# Reshaping a minibinder for a cupin domain

The target is a quercetin 2,3-dioxygenase C-terminal cupin domain-containing protein from an Acidobacteriota bacterium.

Target sequence: MHELLLTLAVGALPPQQPEALRTTETRVRFEQSLSIRTREGAAQPVRVSLREWVVRNRQKASLPAGGLLVVHLRGGGPVFTSVDGSRTQRKDDEFFVVPAGATLTVETGNETCVFTVLEVQR

Starting binder: QEEEEEEEEEEEFERRFEKNLTRVARKFFLLLVAALLEMLEEEEEEGEEEEEEDLLYLDVKELAKMFGQLFRLLKRRR

Predicted complex (target, then binder):
Amino acid sequence: MHELLLTLAVGALPPQQPEALRTTETRVRFEQSLSIRTREGAAQPVRVSLREWVVRNRQKASLPAGGLLVVHLRGGGPVFTSVDGSRTQRKDDEFFVVPAGATLTVETGNETCVFTVLEVQR
Amino acid sequence: QEEEEEEEEEEEFERRFEKNLTRVARKFFLLLVAALLEMLEEEEEEGEEEEEEDLLYLDVKELAKMFGQLFRLLKRRR
């Protein structure tokens, strides 16, 4: 069953799509506007999106933060990330925040990294 | 009959997967709520009034709907 769940995505399209974790790619899973209310009752729109960000092994990739990012390293760590030049080592299952306006850069080693990225934007 | 044993193992695997997914979704939700609350504080600075009642305007019902949507989308990712 576990392997069949992965291969179901494979059998649909040519050519090489057996691995959902291929090259560097970003897939938006949802995007939704939310309204938050101030004391005066005015609705303030906030956009929330969730996406998967895959960075294949031995690559350098960047993800600009249009809004605040909440990032989860699902797998492929440990890995170094840079946020505006500040370098941090991330481990599997770690959550971290990237401020709006910054850029998240990743340089992968032997492992492909998979991130889940929640973006909160005004 | 022996197929039942194999199906039970698959159900247990999926239950463990969903358990981990719930933890991940909860962490995302908590961090999302923190970000939304920070945005509300920025709006209050414009008004220059400090009342605890402003914090009560964050709609719990709307947040619960967001959590449900986030959980479902993370679950579909499997």

Every structure and outcome here comes from comparing computer predictions of the complex, and none is measured.

## 1. What do E to Q at position 14 and E to D at position 43 do?

Both glutamates sit in the binder's first helix, with unknown contacts because the starting design cannot be placed reliably. The variant is expected to be a weaker binder. Its placement is also uncertain, leaving no explanation, and the start remains the parent sequence.

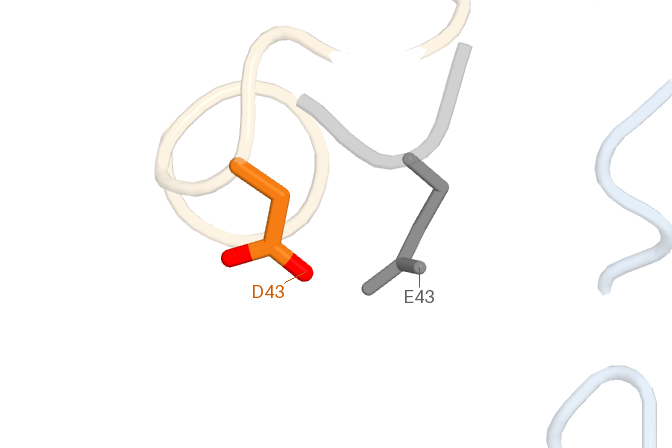
E to D at position 43, with the old binder overlaid on the new pose, the old side chain gray and the new orange; target residues, blue elsewhere, are too distant to appear. These views use one predicted model apiece and draw its polar contacts as dashes; the discussion ignores those that don't recur across predictions.

## 2. How about F to I at position 28?

Binder F28, also in the first helix, has no dependable contacts. Weaker binding is predicted, so the parent sequence stays. With neither version reliably docked, the cause is unclear.

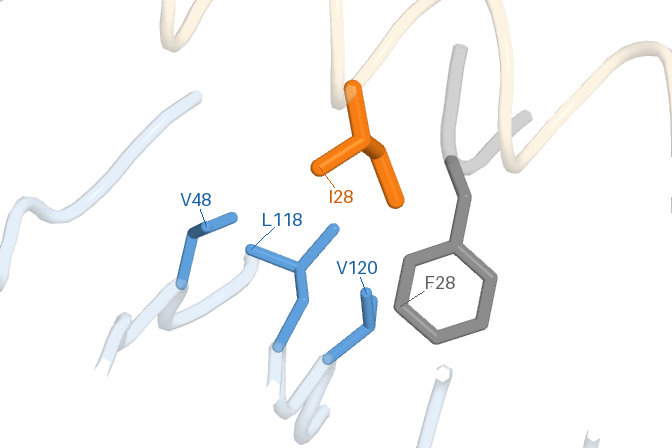
F to I at position 28, with the old binder overlaid on the new pose, near target V48, L118 and V120.

## 3. What happens with L to V at position 73?

Binder L73 lies in the second helix, its partners unknown. This variant is expected to be a stronger binder and becomes the parent sequence. The complex now has a credible arrangement, with the valine against target R29, F30 and L50. The shorter hydrophobic side chain may let the helix settle onto these strands.

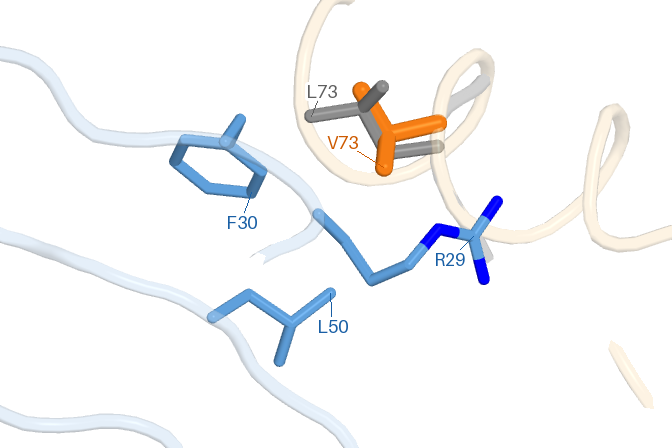
L to V at position 73, beside target R29, F30 and L50.

## 4. What follows from L to F at position 40 and M to L at position 66?

Binder L40, in the first helix, touches target I36, while binder M66, in the second, meets target F30, Q32, L34 and V48. The prediction is a stronger binder, and both replacements carry forward.

The phenylalanine keeps target I36 and adds T38, Q44, V46 and R122. The leucine retains methionine's partners except Q32. The ring's wider reach plausibly helps, though neither replacement is tested alone.

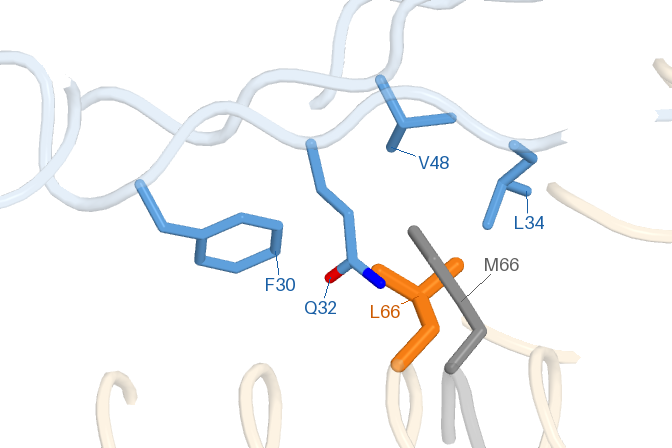
M to L at position 66, with target F30, Q32, L34 and V48.

## 5. What about V to I at position 24, L to F at position 32 and Y to K at position 57?

In the binder's first helix, V24 touches target H72 and F95, and L32 touches target L118 and V120. The binder's loop residue Y57 lies against target R37 and R39, sharing a backbone hydrogen bond with R37. A weaker binder is expected, and all three are dropped.

The phenylalanine adds target L34 and V48, but the isoleucine loses target F95 and the lysine keeps only the backbone bond. A positive charge beside arginines may be a poor substitute for a ring.

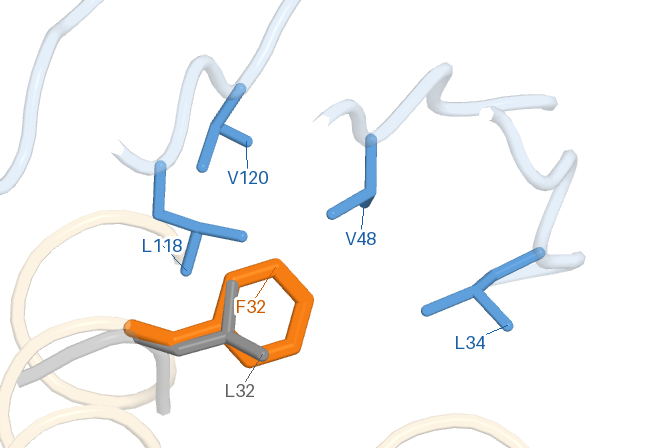
L to F at position 32, among target L34, V48, L118 and V120.

## 6. How does L to F at position 32 fare with Q to N at position 69?

Binder L32 still meets target L118 and V120, while Q69, in the binder's second helix, grazes target F30 and Q32. This pair is expected to make a stronger binder and is kept.

The ring again adds target L34 and V48. The asparagine rests against target F30 and hydrogen bonds to Q32. Fuller hydrophobic packing, the new bond or both could account for the gain.

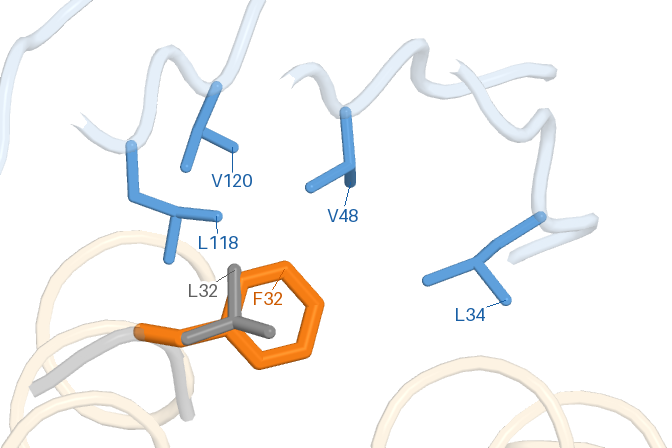
L to F at position 32, facing target L34, V48, L118 and V120.

## 7. What comes of F to L at position 28, F to H at position 32 and L to F at position 55?

Binder F28 covers target V70, H72, F95, T116 and L118. Binder F32 fills its hydrophobic patch, and binder L55 skims the target's R37 to R39 loop. The variant is expected to be a far weaker binder and is discarded. It no longer docks convincingly, perhaps partly because polar histidine suits that patch poorly.

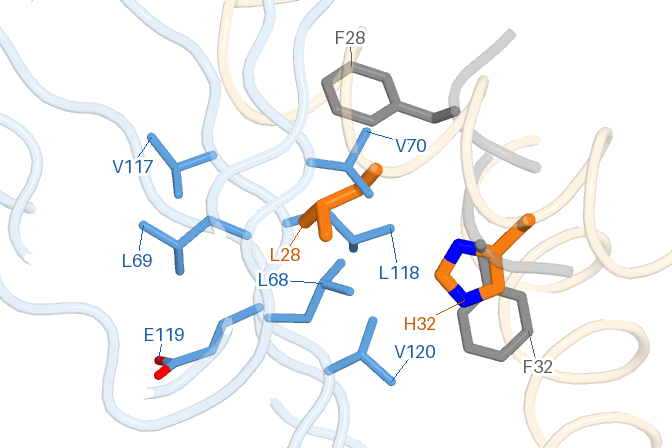
F to L at position 28 and F to H at position 32, overlaid on the earlier pose near target V70, L118 and V120.

## 8. What do V to A at position 24, Y to F at position 57 and R to Y at position 77 change?

Binder V24 touches target H72, and binder Y57 meets target R37 and T38. Binder R77 hydrogen bonds to target T116 but sits against the like-charged target R74. Binding is predicted to weaken, so the parent sequence stands.

The new tyrosine removes that repulsion and hydrogen bonds to target R29 and R74. However, the bonds to target T116 and the R37 backbone disappear, and the alanine makes only faint contact. These losses may outweigh the gains.

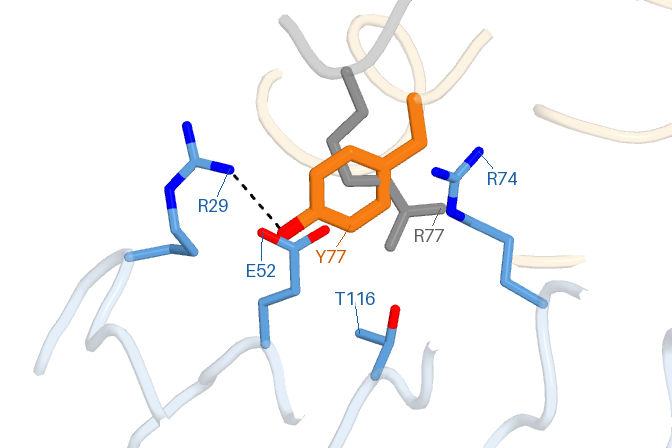
R to Y at position 77, with target R29, E52, R74 and T116.

## 9. How do E to W at position 53 and L to F at position 70 play out?

The binder's loop residue E53 has no lasting partner, while its L70 touches target F30 and L50. The expected result is a weaker binder, and neither replacement stays. The tryptophan finds no consistent contact, and the phenylalanine trades target L50 for L118. Its bulk may nudge the second helix, which loses some contact with target Q32.

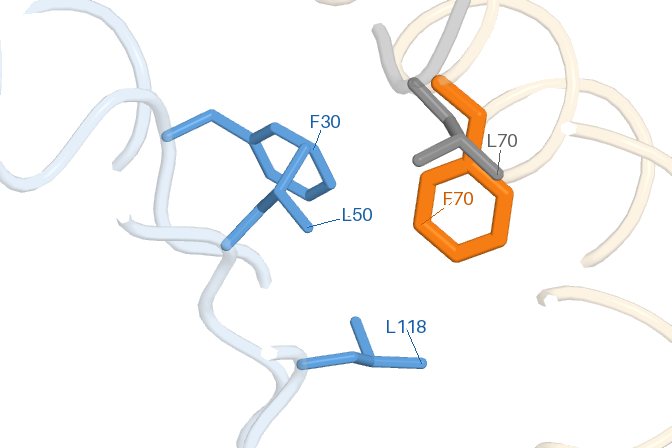
L to F at position 70, near target F30, L50 and L118.

## 10. What does F to I at position 28 do alongside L to V at position 58?

Binder F28 spans the patch around target H72 and F95, and binder L58, in the loop, touches target I36. A stronger binder is expected, giving a new parent sequence.

The isoleucine touches only target F95 and L118, and the valine keeps I36. Meanwhile target R39 gains a salt bridge with binder E52 and contact with binder Y57, so the loop may sit better. The same isoleucine lost in round 2, suggesting that context matters.

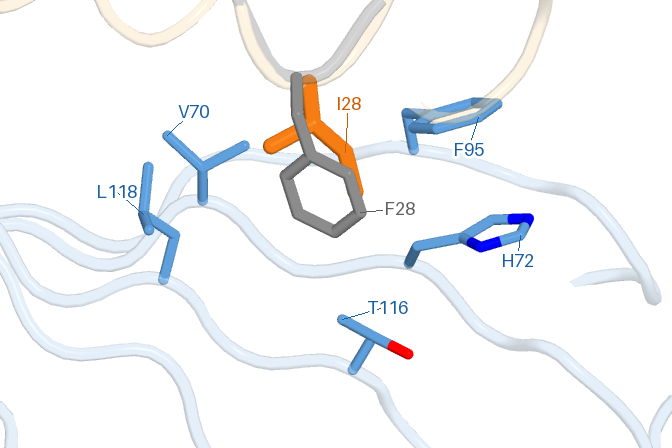
F to I at position 28, with target V70, H72, F95, T116 and L118.

## 11. What is the effect of L to I at position 31?

Binder L31 rests on target V70 and F95. Predicted binding is about the same, and the parent sequence is retained. Isoleucine keeps both partners, so this spot seems to accept either shape.

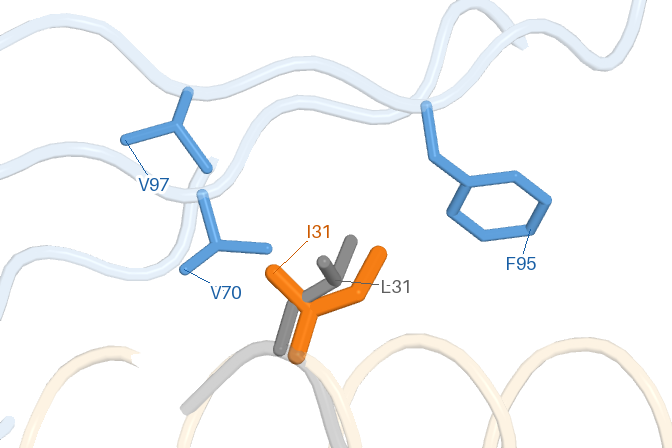
L to I at position 31, beside target V70, F95 and V97.

## 12. What about I to F at position 28 with E to G at position 62?

Binder I28 meets target F95 and L118. Binder E62 touches target L34 and hydrogen bonds to Q32 and the S35 backbone. This variant is expected to be a weaker binder and is set aside.

The ring regains its broad footprint, but glycine keeps only the backbone bond to target Q32. Losing glutamate's side chain, or loosening the second helix, could be responsible.

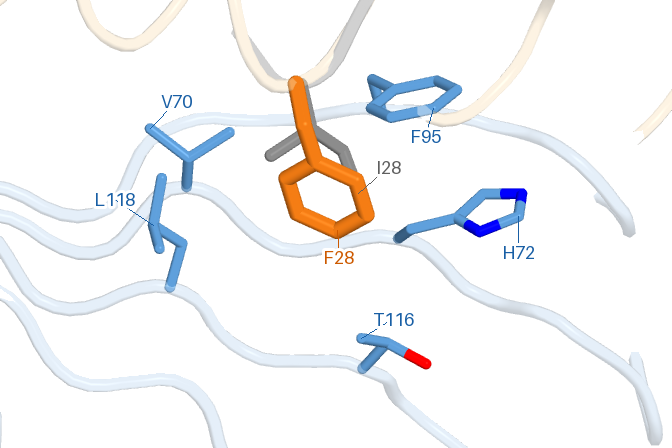
I to F at position 28, against target V70, H72, F95, T116 and L118.

## 13. Where do E to Y at position 62, K to M at position 65 and L to A at position 70 lead?

In the binder's second helix, E62 engages target Q32, L34 and S35, K65 touches target Q32, and L70 touches target L50. The prediction is a much weaker binder, so nothing is kept.

The tyrosine retains only target L34, the methionine has no stable partner, and the alanine meets target F30 instead of L50. The binder shifts and loses its backbone bond to target R37. Shedding hydrogen bonds and hydrophobic bulk together probably unseats it.

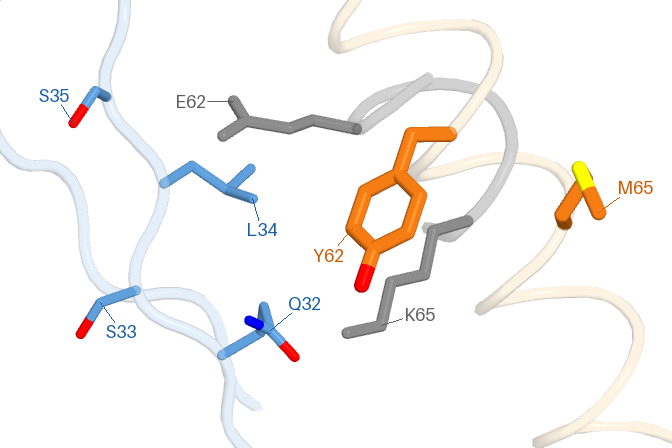
E to Y at position 62 and K to M at position 65, along target Q32 to S35.

## 14. What happens with V to L at position 24 and L to D at position 74?

Binder V24 contacts target H72 and F95, while binder L74 just brushes target T116. Far weaker binding is expected, and the pair is rejected. No trustworthy placement remains to explain why, though aspartate is generally costly to bury and less suited to helices than leucine.

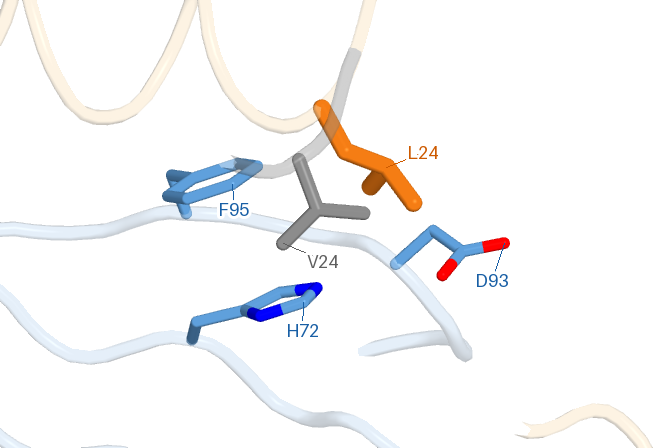
V to L at position 24, near target H72, D93 and F95.

## 15. How do E to L at position 53 and E to D at position 62 fare?

Binder E53 lacks a regular partner, while binder E62 engages target Q32, L34 and S35. The variant is expected to bind about as well, leaving the parent sequence in place. The leucine grazes target R39. The aspartate keeps target Q32 and L34 but loses the S35 bond, which may therefore be dispensable.

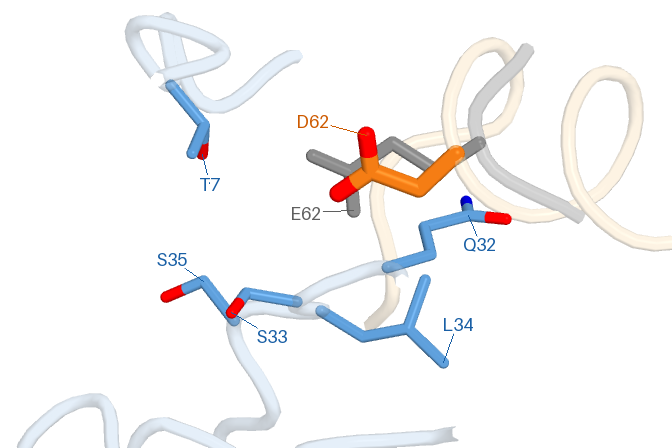
E to D at position 62, with the old binder overlaid on the new pose, near target Q32 to S35.

## 16. What do L to F at position 31 and L to N at position 63 bring?

Binder L31 lies on target V70 and F95, and binder L63 lightly contacts target L34. A much weaker binder is predicted, and both are dropped. Its position on the target becomes uncertain. The ring may crowd the interface, or asparagine may disturb the binder's own fold.

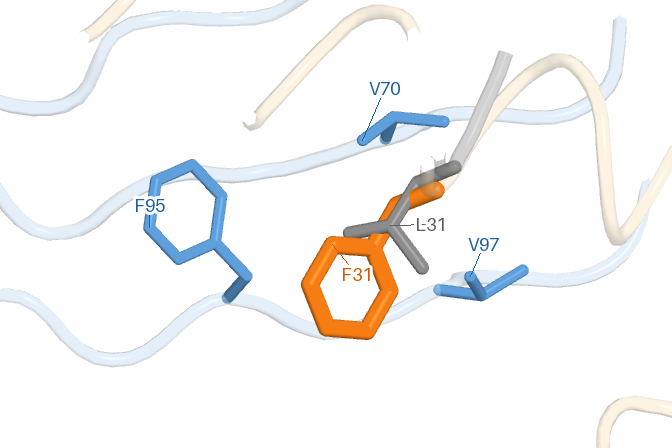
L to F at position 31, beside target V70, F95 and V97.

## 17. What comes of M to I at position 39, L to I at position 70 and R to E at position 76?

Binder M39 touches target V120 and R122, with a backbone hydrogen bond to the latter. Binder L70 meets target L50, and binder R76 sits near the similarly positive target R29. This variant is expected to be a stronger binder, and all three carry forward.

Binder I39 keeps both partners without the bond, and binder I70 switches to target F30. The glutamate forms a salt bridge with target R29. Turning repulsion into attraction is a plausible reason, although it is not tested separately.

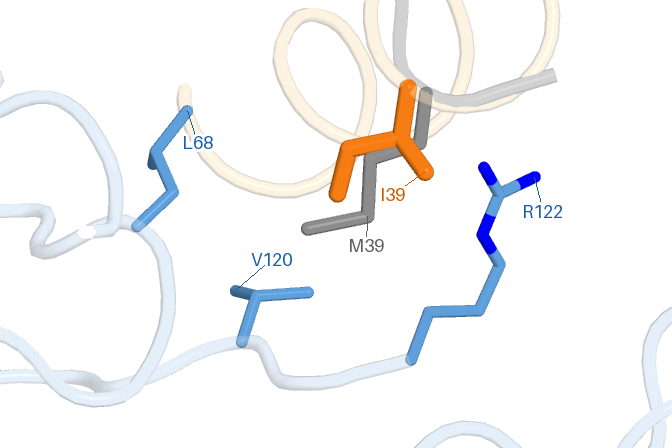
M to I at position 39, with target L68, V120 and R122.

## What does this target want from a binder?

The best design comes from round 17 and is expected to be a far stronger binder than the start: QEEEEEEEEEEEFERRFEKNLTRVARKIFLLFVAALLEIFEEEEEEGEEEEEEDLLYVDVKELAKLFGNIFRVLKERR

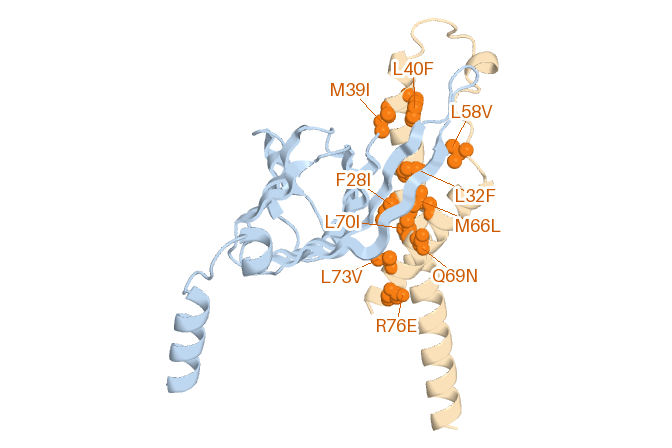
The final complex, with the target pale blue, the binder pale orange and side chains that differ from the start as orange spheres.

The predictions favor two helices laying hydrophobic side chains across the target's strands, with size matched to each spot. On the binder's first helix, that means phenylalanine at 32 against target L34, V48, L118 and V120, and at 40 against target I36, V46 and R122. Aliphatic side chains at binder positions 24, 28 and 31 surround target F95. On the second helix, binder L66, I70 and V73 gather around target F30. Only the valine's benefit is shown in isolation.

Around this core, the favored design has matching polar groups. Binder Y57 pairs with the backbone of target R37, binder N69 hydrogen bonds to target Q32, and binder E76 meets target R29. Either acidic residue appears acceptable at binder position 62.

The predictions disfavor variants with polar replacements at binder positions 32, 63 or 74, rings at 31 or 70, alanine at 70, glycine or tyrosine at 62, or the loss of binder V24 or Y57. Each warning comes from combined replacements, so individual blame remains uncertain.